# Mutating a nanobody against Enhancer of rudimentary homolog

The target was Enhancer of rudimentary homolog, from Mesangiospermae: MANRHTIILMQTSQNRATRTFMDYDSISQAMDGICGLYERKLKELNPAVRNITYDIADLYNFIDGLADMCALVYDHSVKAYLPYDRQWIKQRTFQQLKKLAH

The starting nanobody, numbered sequentially like the target, was: DVQLVESGGGLVQPGGSLRLSCAASGFTVRDLETGWFRQAPGKEREFIGAIRPGEDIIFYAVSVKGRFTISRDNSKNTLYLQMNSLRPEDTAVYYCAALEVDDDDGEETRYWGQGTLVTVSS

The predicted pose of the binder on its target:
Amino acid sequence: MANRHTIILMQTSQNRATRTFMDYDSISQAMDGICGLYERKLKELNPAVRNITYDIADLYNFIDGLADMCALVYDHSVKAYLPYDRQWIKQRTFQQLKKLAH
Amino acid sequence: DVQLVESGGGLVQPGGSLRLSCAASGFTVRDLETGWFRQAPGKEREFIGAIRPGEDIIFYAVSVKGRFTISRDNSKNTLYLQMNSLRPEDTAVYYCAALEVDDDDGEETRYWGQGTLVTVSS
């Protein structure tokens, strides 16, 4: 795969100390990473629950609850990182969760 | 050879329940992402939900939230779909599926069962 290096910038609460970033070798890995972040939070909040379950509305609520979020994705044709907003991230995570269909 | 065989379909009244099974062979059900789809007459195939390889993390379509439950029994190498509170709109052929991703090049291979018919009618 021609991978596009992807940086996720986010601030999880109104406290600026919660600013962080994560980087990934591809958009697909970044979307898996975001889903995994939510899944890890679900496990932490429900440590006695064996089966962790959610739907897309749950993930969207998690993403919308972040104080700030965007993605920077490397574009090989312009040799620069292009920015993508929270809406784009939501659509891409949904596609990634349904990858069995593709 | 990878094979997925669905069973448990049939005729059920609205409000009823039905459990579908998907017997897997040629792979270990825990090792691949697996899930359920359905196709109603004249409609495109619809995603129901998937369970991650290795972990019991399950993602559902909103349309079935709270009514359908996916589970896996690793000792029987079988995936299940428990369907409750069935509605006429749930009438479809139900398919199980698996996704294999090649570790070396990331190539994806999808395996499908032949389907089992569920009819919800009074």

All structures and binding outcomes here were computed, and none was checked by experiment.

## Step 1: D to L at position 56, F to W at position 59

What these CDR2 mutations did to predicted binding was reduce it sharply relative to the starting design, our first reference. Binder D56 had formed a salt bridge with target R50, while F59 had nestled among target Y54, D55, I56, F94 and L97. The variant could not be placed reliably, and either lost charge or added bulk could have been responsible.

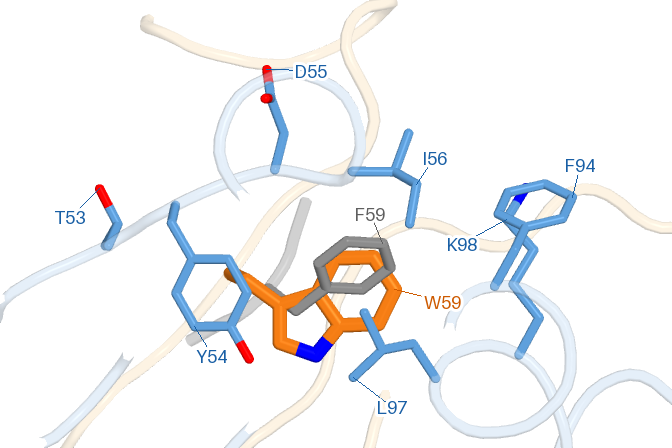
F to W at position 59, with the old side chain gray, the new one orange, and target residues including Y54, F94 and L97 blue. In every panel, a dashed line is a polar contact in that particular model; some don't hold up in repeat predictions, and the text doesn't count them.

## Step 2: R to L at position 52

Once this mutation was made, binding was expected to drop far below the reference. R52, in the binder's CDR2, had paired with target E39, and with leucine no dependable complex emerged. That suggested the acidic side chain needed a positive partner.

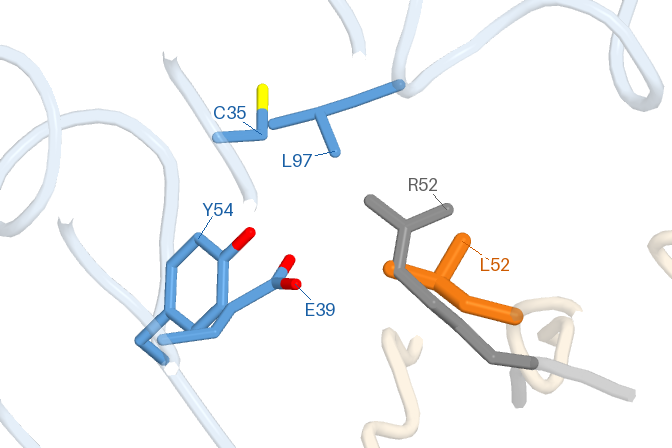
R to L at position 52, with target C35, E39, Y54 and L97.

## Step 3: I to T at position 58, R to D at position 110

With these mutations in place, predicted binding fell steeply. Binder I58 had lain against target T53, its backbone hydrogen-bonded to target I52 and Y54. In CDR3, R110 had bonded to the backbone of target K99 and L100, a donor role aspartate cannot fill. The variant's placement was uncertain, and either mutation could have been to blame.

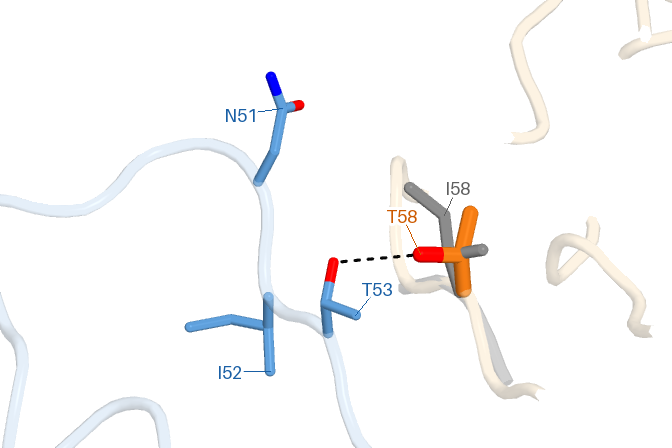
I to T at position 58, beside target N51, I52 and T53.

## Step 4: T to M at position 34, R to K at position 52

This pair on the binder sent predicted binding up, and it became the reference. K52 kept the salt bridge to target E39, and M34 in CDR1 only grazed target L100, as threonine had. Binder K65 lost its bridge to target D55, so the contacts did not explain the gain.

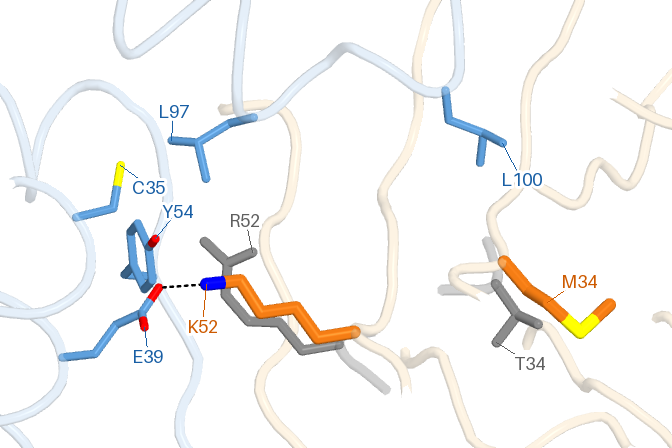
R to K at position 52 and T to M at position 34, with target residues including E39 and L100.

## Step 5: A to L at position 97, R to L at position 110

What these CDR3 mutations did, basically, was cut predicted binding severely. Binder position 97 still rested against target L100, but L110 gave up arginine's hydrogen bonds to the target backbone and its contact with target H102. Framework F37 also left target L100 and A101. New contacts nearby apparently could not compensate.

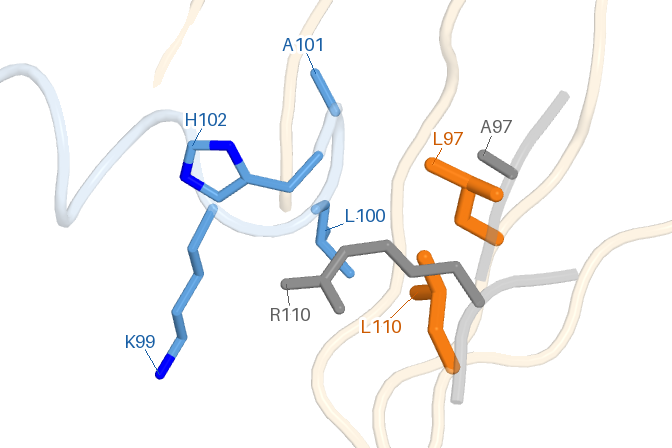
R to L at position 110 and A to L at position 97, with target K99 through H102.

## Step 6: G to Q at position 35, R to I at position 110

The effect of this variant on modelled binding was a large reduction from the reference. Both Q35 in CDR1 and I110 in CDR3 leaned on target L100, while binder A97 lost touch with it. Arginine's hydrogen bonds were gone again, hinting that nonpolar contact was a poor substitute, though position 110 had not changed alone.

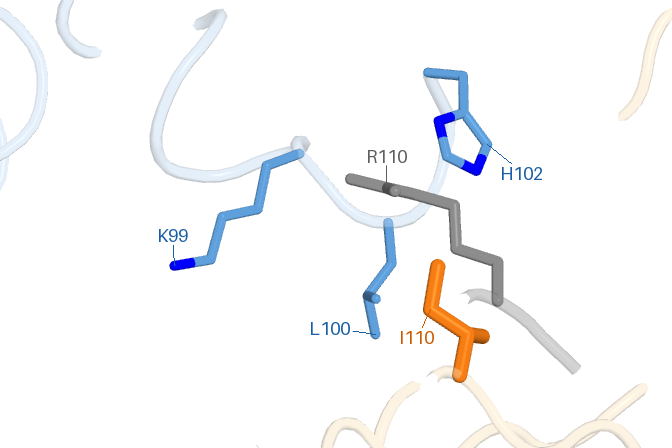
R to I at position 110, near target K99, L100 and H102.

## Step 7: K to R at position 52, G to V at position 54

Once these CDR2 mutations were included, binding was expected to decrease relative to the reference. R52 still bridged to target E39 but also came close to the positive charge of target K99. V54, like the glycine before it, made no lasting target contact. Charge repulsion or a less flexible loop could have accounted for the decline.

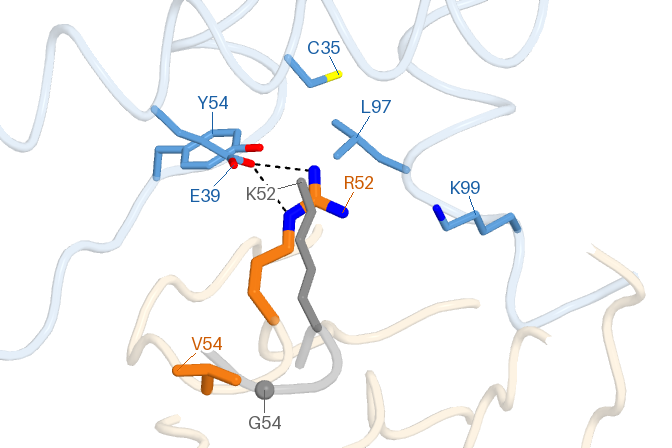
K to R at position 52 and G to V at position 54, with target residues including E39 and K99.

## Step 8: F to L at position 59, A to W at position 98

With this pair in place, computed binding fell a long way, and no trustworthy arrangement of the complex was found. Leucine removed the ring that had sat against target I56 and F94, while tryptophan added bulk in CDR3 where alanine had just brushed target L100. Either might have spoiled the fit.

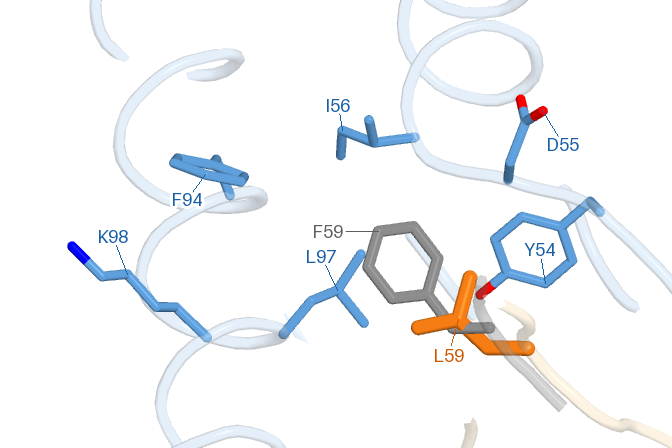
F to L at position 59, among target residues including I56, F94 and L97.

## Step 9: P to A at position 53

This mutation on the binder moved predicted binding up, and it was carried forward. Neither residue at this CDR2 position held a steady contact with the target, so the contacts offered no explanation. Perhaps removing proline's backbone constraint let its neighbours settle more comfortably.

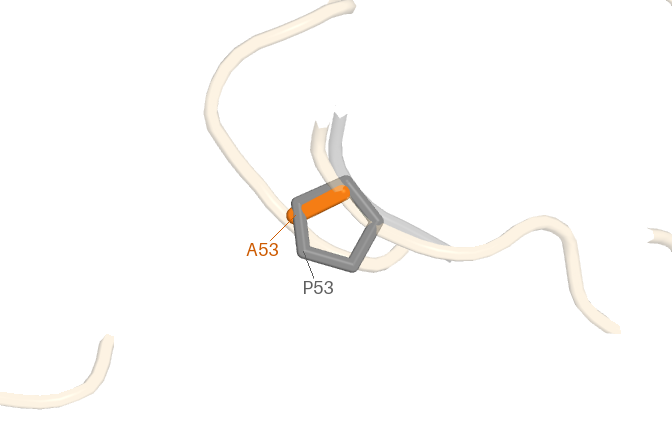
P to A at position 53, with no target residue near enough to draw.

## Step 10: D to N at position 56, A to Y at position 98

What these mutations did, in short, was boost predicted binding, giving us a new reference. Binder N56 kept the backbone bond to target I52 and added a hydrogen bond to target N51, plausibly because an amide can donate as well as accept. Binder Y98 only skimmed target L100, as alanine had.

In the framework, R45 reached the backbone of target H102, F47 met target A101, and K65 regained its bridge to target D55. Some contacts disappeared, including binder E33's bridge to target K99. Neither mutation could be credited alone.

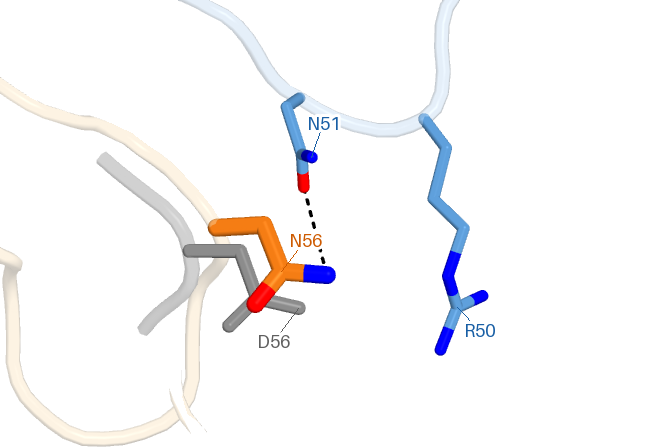
D to N at position 56, beside target R50 and N51.

## Step 11: G to A at position 35, K to L at position 52

What this variant did to predicted binding was lower it drastically, leaving no reliable bound structure. Binder G35 had scarcely reached target L100, whereas K52 had formed the salt bridge with target E39. Since leucine at 52 had been damaging by itself in step 2, the missing charge was the likelier cause.

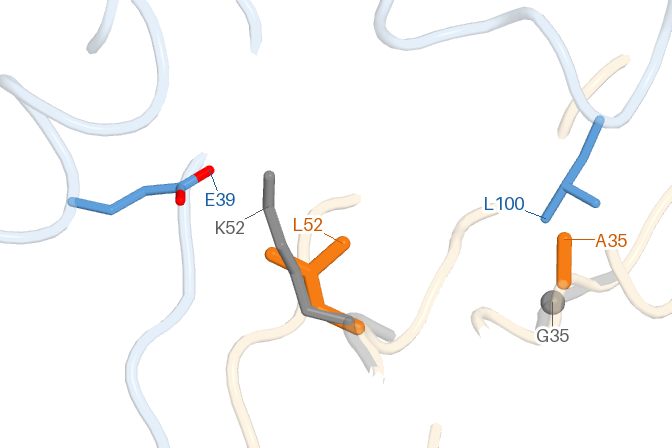
K to L at position 52 and G to A at position 35, overlaid on the earlier design's placement, with target E39 and L100.

## Step 12: F to Y at position 59

Once tyrosine was introduced, binding was expected to decrease greatly from the reference. Binder Y59 still touched target Y54 and L97 and hydrogen-bonded to the latter's backbone, but it lost target D55, I56 and F94. The framework contacts gained in step 10 went too. Accommodating the hydroxyl may have drawn the ring out of its largely hydrophobic seat.

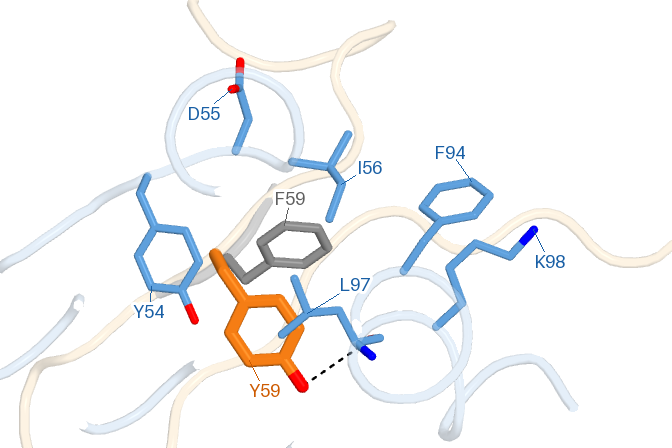
F to Y at position 59, with target residues including Y54, F94 and L97.

## Step 13: E to Y at position 55, E to K at position 108

With both glutamates replaced, predicted binding fell sharply. In CDR2, Y55 lay against target K43 where glutamate had made a salt bridge. In CDR3, K108 turned a like-charge encounter with target D32 into a salt bridge, but gave up the one to target K99. The pairings with the target's lysines seemed to be worth more than the new one.

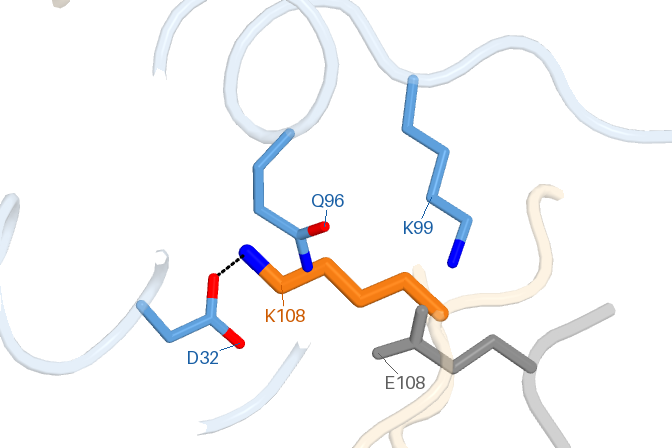
E to K at position 108, with target D32, Q96 and K99.

## Step 14: F to M at position 59, Y to R at position 98

These mutations on the binder took modelled binding far below the reference. M59 kept most of phenylalanine's neighbours but missed target F94, and R98 made no stable target contact. The nanobody shifted, with its F47 leaving target K98 and A101. A flexible chain may have anchored it less well than a ring, although the arginine could also have contributed.

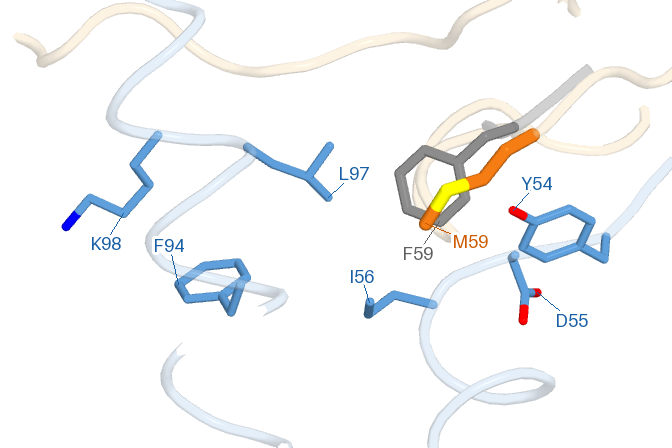
F to M at position 59, with target residues including I56, F94 and K98.

## Step 15: V to T at position 101

What this mutation did, basically, was leave predicted binding about where it was, so the reference kept valine. Neither side chain at this CDR3 position consistently engaged the target, which fitted that result. Elsewhere, binder F47 picked up target L100, and binder R110 lost its bond to the backbone of target K99.

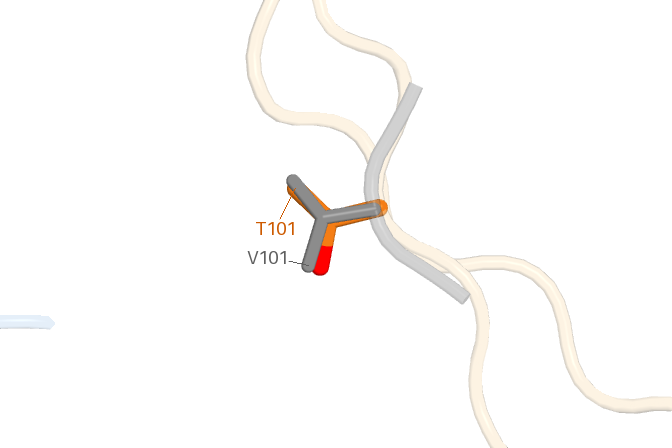
V to T at position 101, with no target residue close enough to show.

## Step 16: F to I at position 59

The effect of isoleucine on computed binding was a large loss against the reference. Binder I59 retained target Y54 and L97 but no longer reached D55, I56 or F94. Being hydrophobic was apparently insufficient, as the shorter, branched side chain did not span the site.

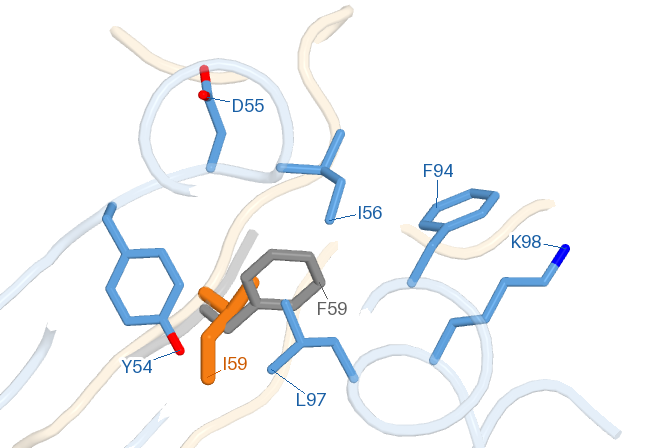
F to I at position 59, with target residues including Y54, I56 and F94.

## Step 17: N to Q at position 56, I to T at position 58

Once these CDR2 mutations were made, binding was expected to drop steeply, and the nanobody had no convincing placement. Its N56 and I58 had run along target N51 through Y54, pairing backbone to backbone. A longer amide or a smaller, more polar side chain might have unsettled that pairing. Threonine at 58 had also featured in step 3, but never alone.

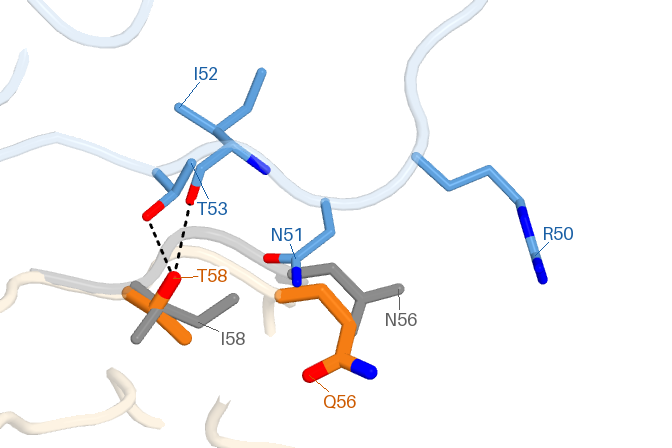
I to T at position 58 and N to Q at position 56, along target R50 through T53.

## Step 18: F to H at position 59, Y to D at position 98

With this pair in place, predicted binding fell heavily. Like tyrosine earlier, binder H59 bonded to the backbone of target L97 while losing target D55, I56 and F94. Binder D98 had no persistent target contact, and the nanobody moved. A polar ring probably suited the site poorly, though its effect was not isolated here.

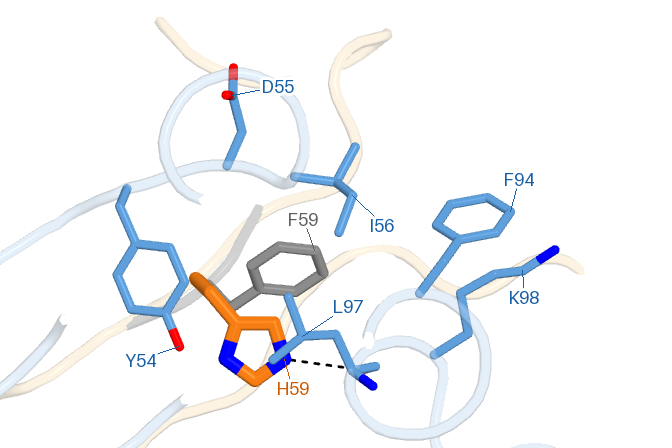
F to H at position 59, with target residues including Y54, F94 and L97.

## The final design and what the predictions favored

The best design came from step 10 and was predicted to bind far better than the start. It carried T to M at position 34, R to K at position 52, P to A at position 53, D to N at position 56 and A to Y at position 98.

Its sequence was: DVQLVESGGGLVQPGGSLRLSCAASGFTVRDLEMGWFRQAPGKEREFIGAIKAGENIIFYAVSVKGRFTISRDNSKNTLYLQMNSLRPEDTAVYYCAYLEVDDDDGEETRYWGQGTLVTVSS

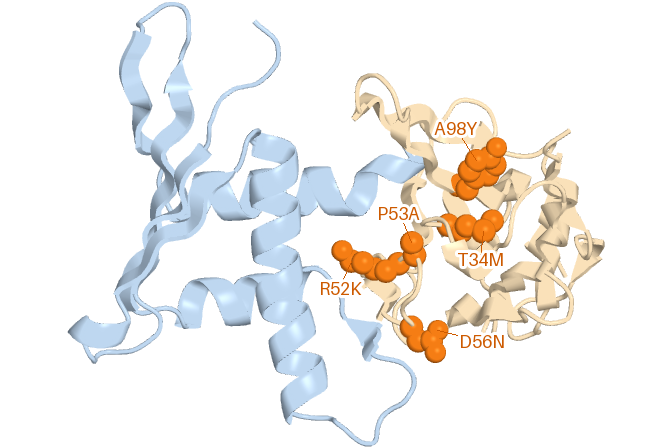
The final complex, with the target pale blue, the binder pale orange and the side chains that differ from the start as orange spheres.

So what did this target want? The predictions favored a binder whose positions 56, 58 and 60 paired backbone to backbone with the target strand at I52 and Y54, with asparagine at 56 and isoleucine at 58 in the best design. At binder position 59 they favored phenylalanine, reaching target I56 and F94. Every replacement fared much worse, with tyrosine and isoleucine each tested alone.

Around that core, they favored complementary charges: binder K52 facing target E39, and binder E55 and E108 facing target K43 and K99. The target's C-terminal end was held by binder R110, along with L99 and framework F37, R45 and F47.

The changes to avoid, on these predictions, were replacing binder F59 or removing the positive charge at 52. Paired mutations also argued, less directly, against threonine at 58, losing R110 or replacing both glutamates. The modelled gains came from mutations that left the main anchors intact, including alanine at 53, which made no steady target contact at all.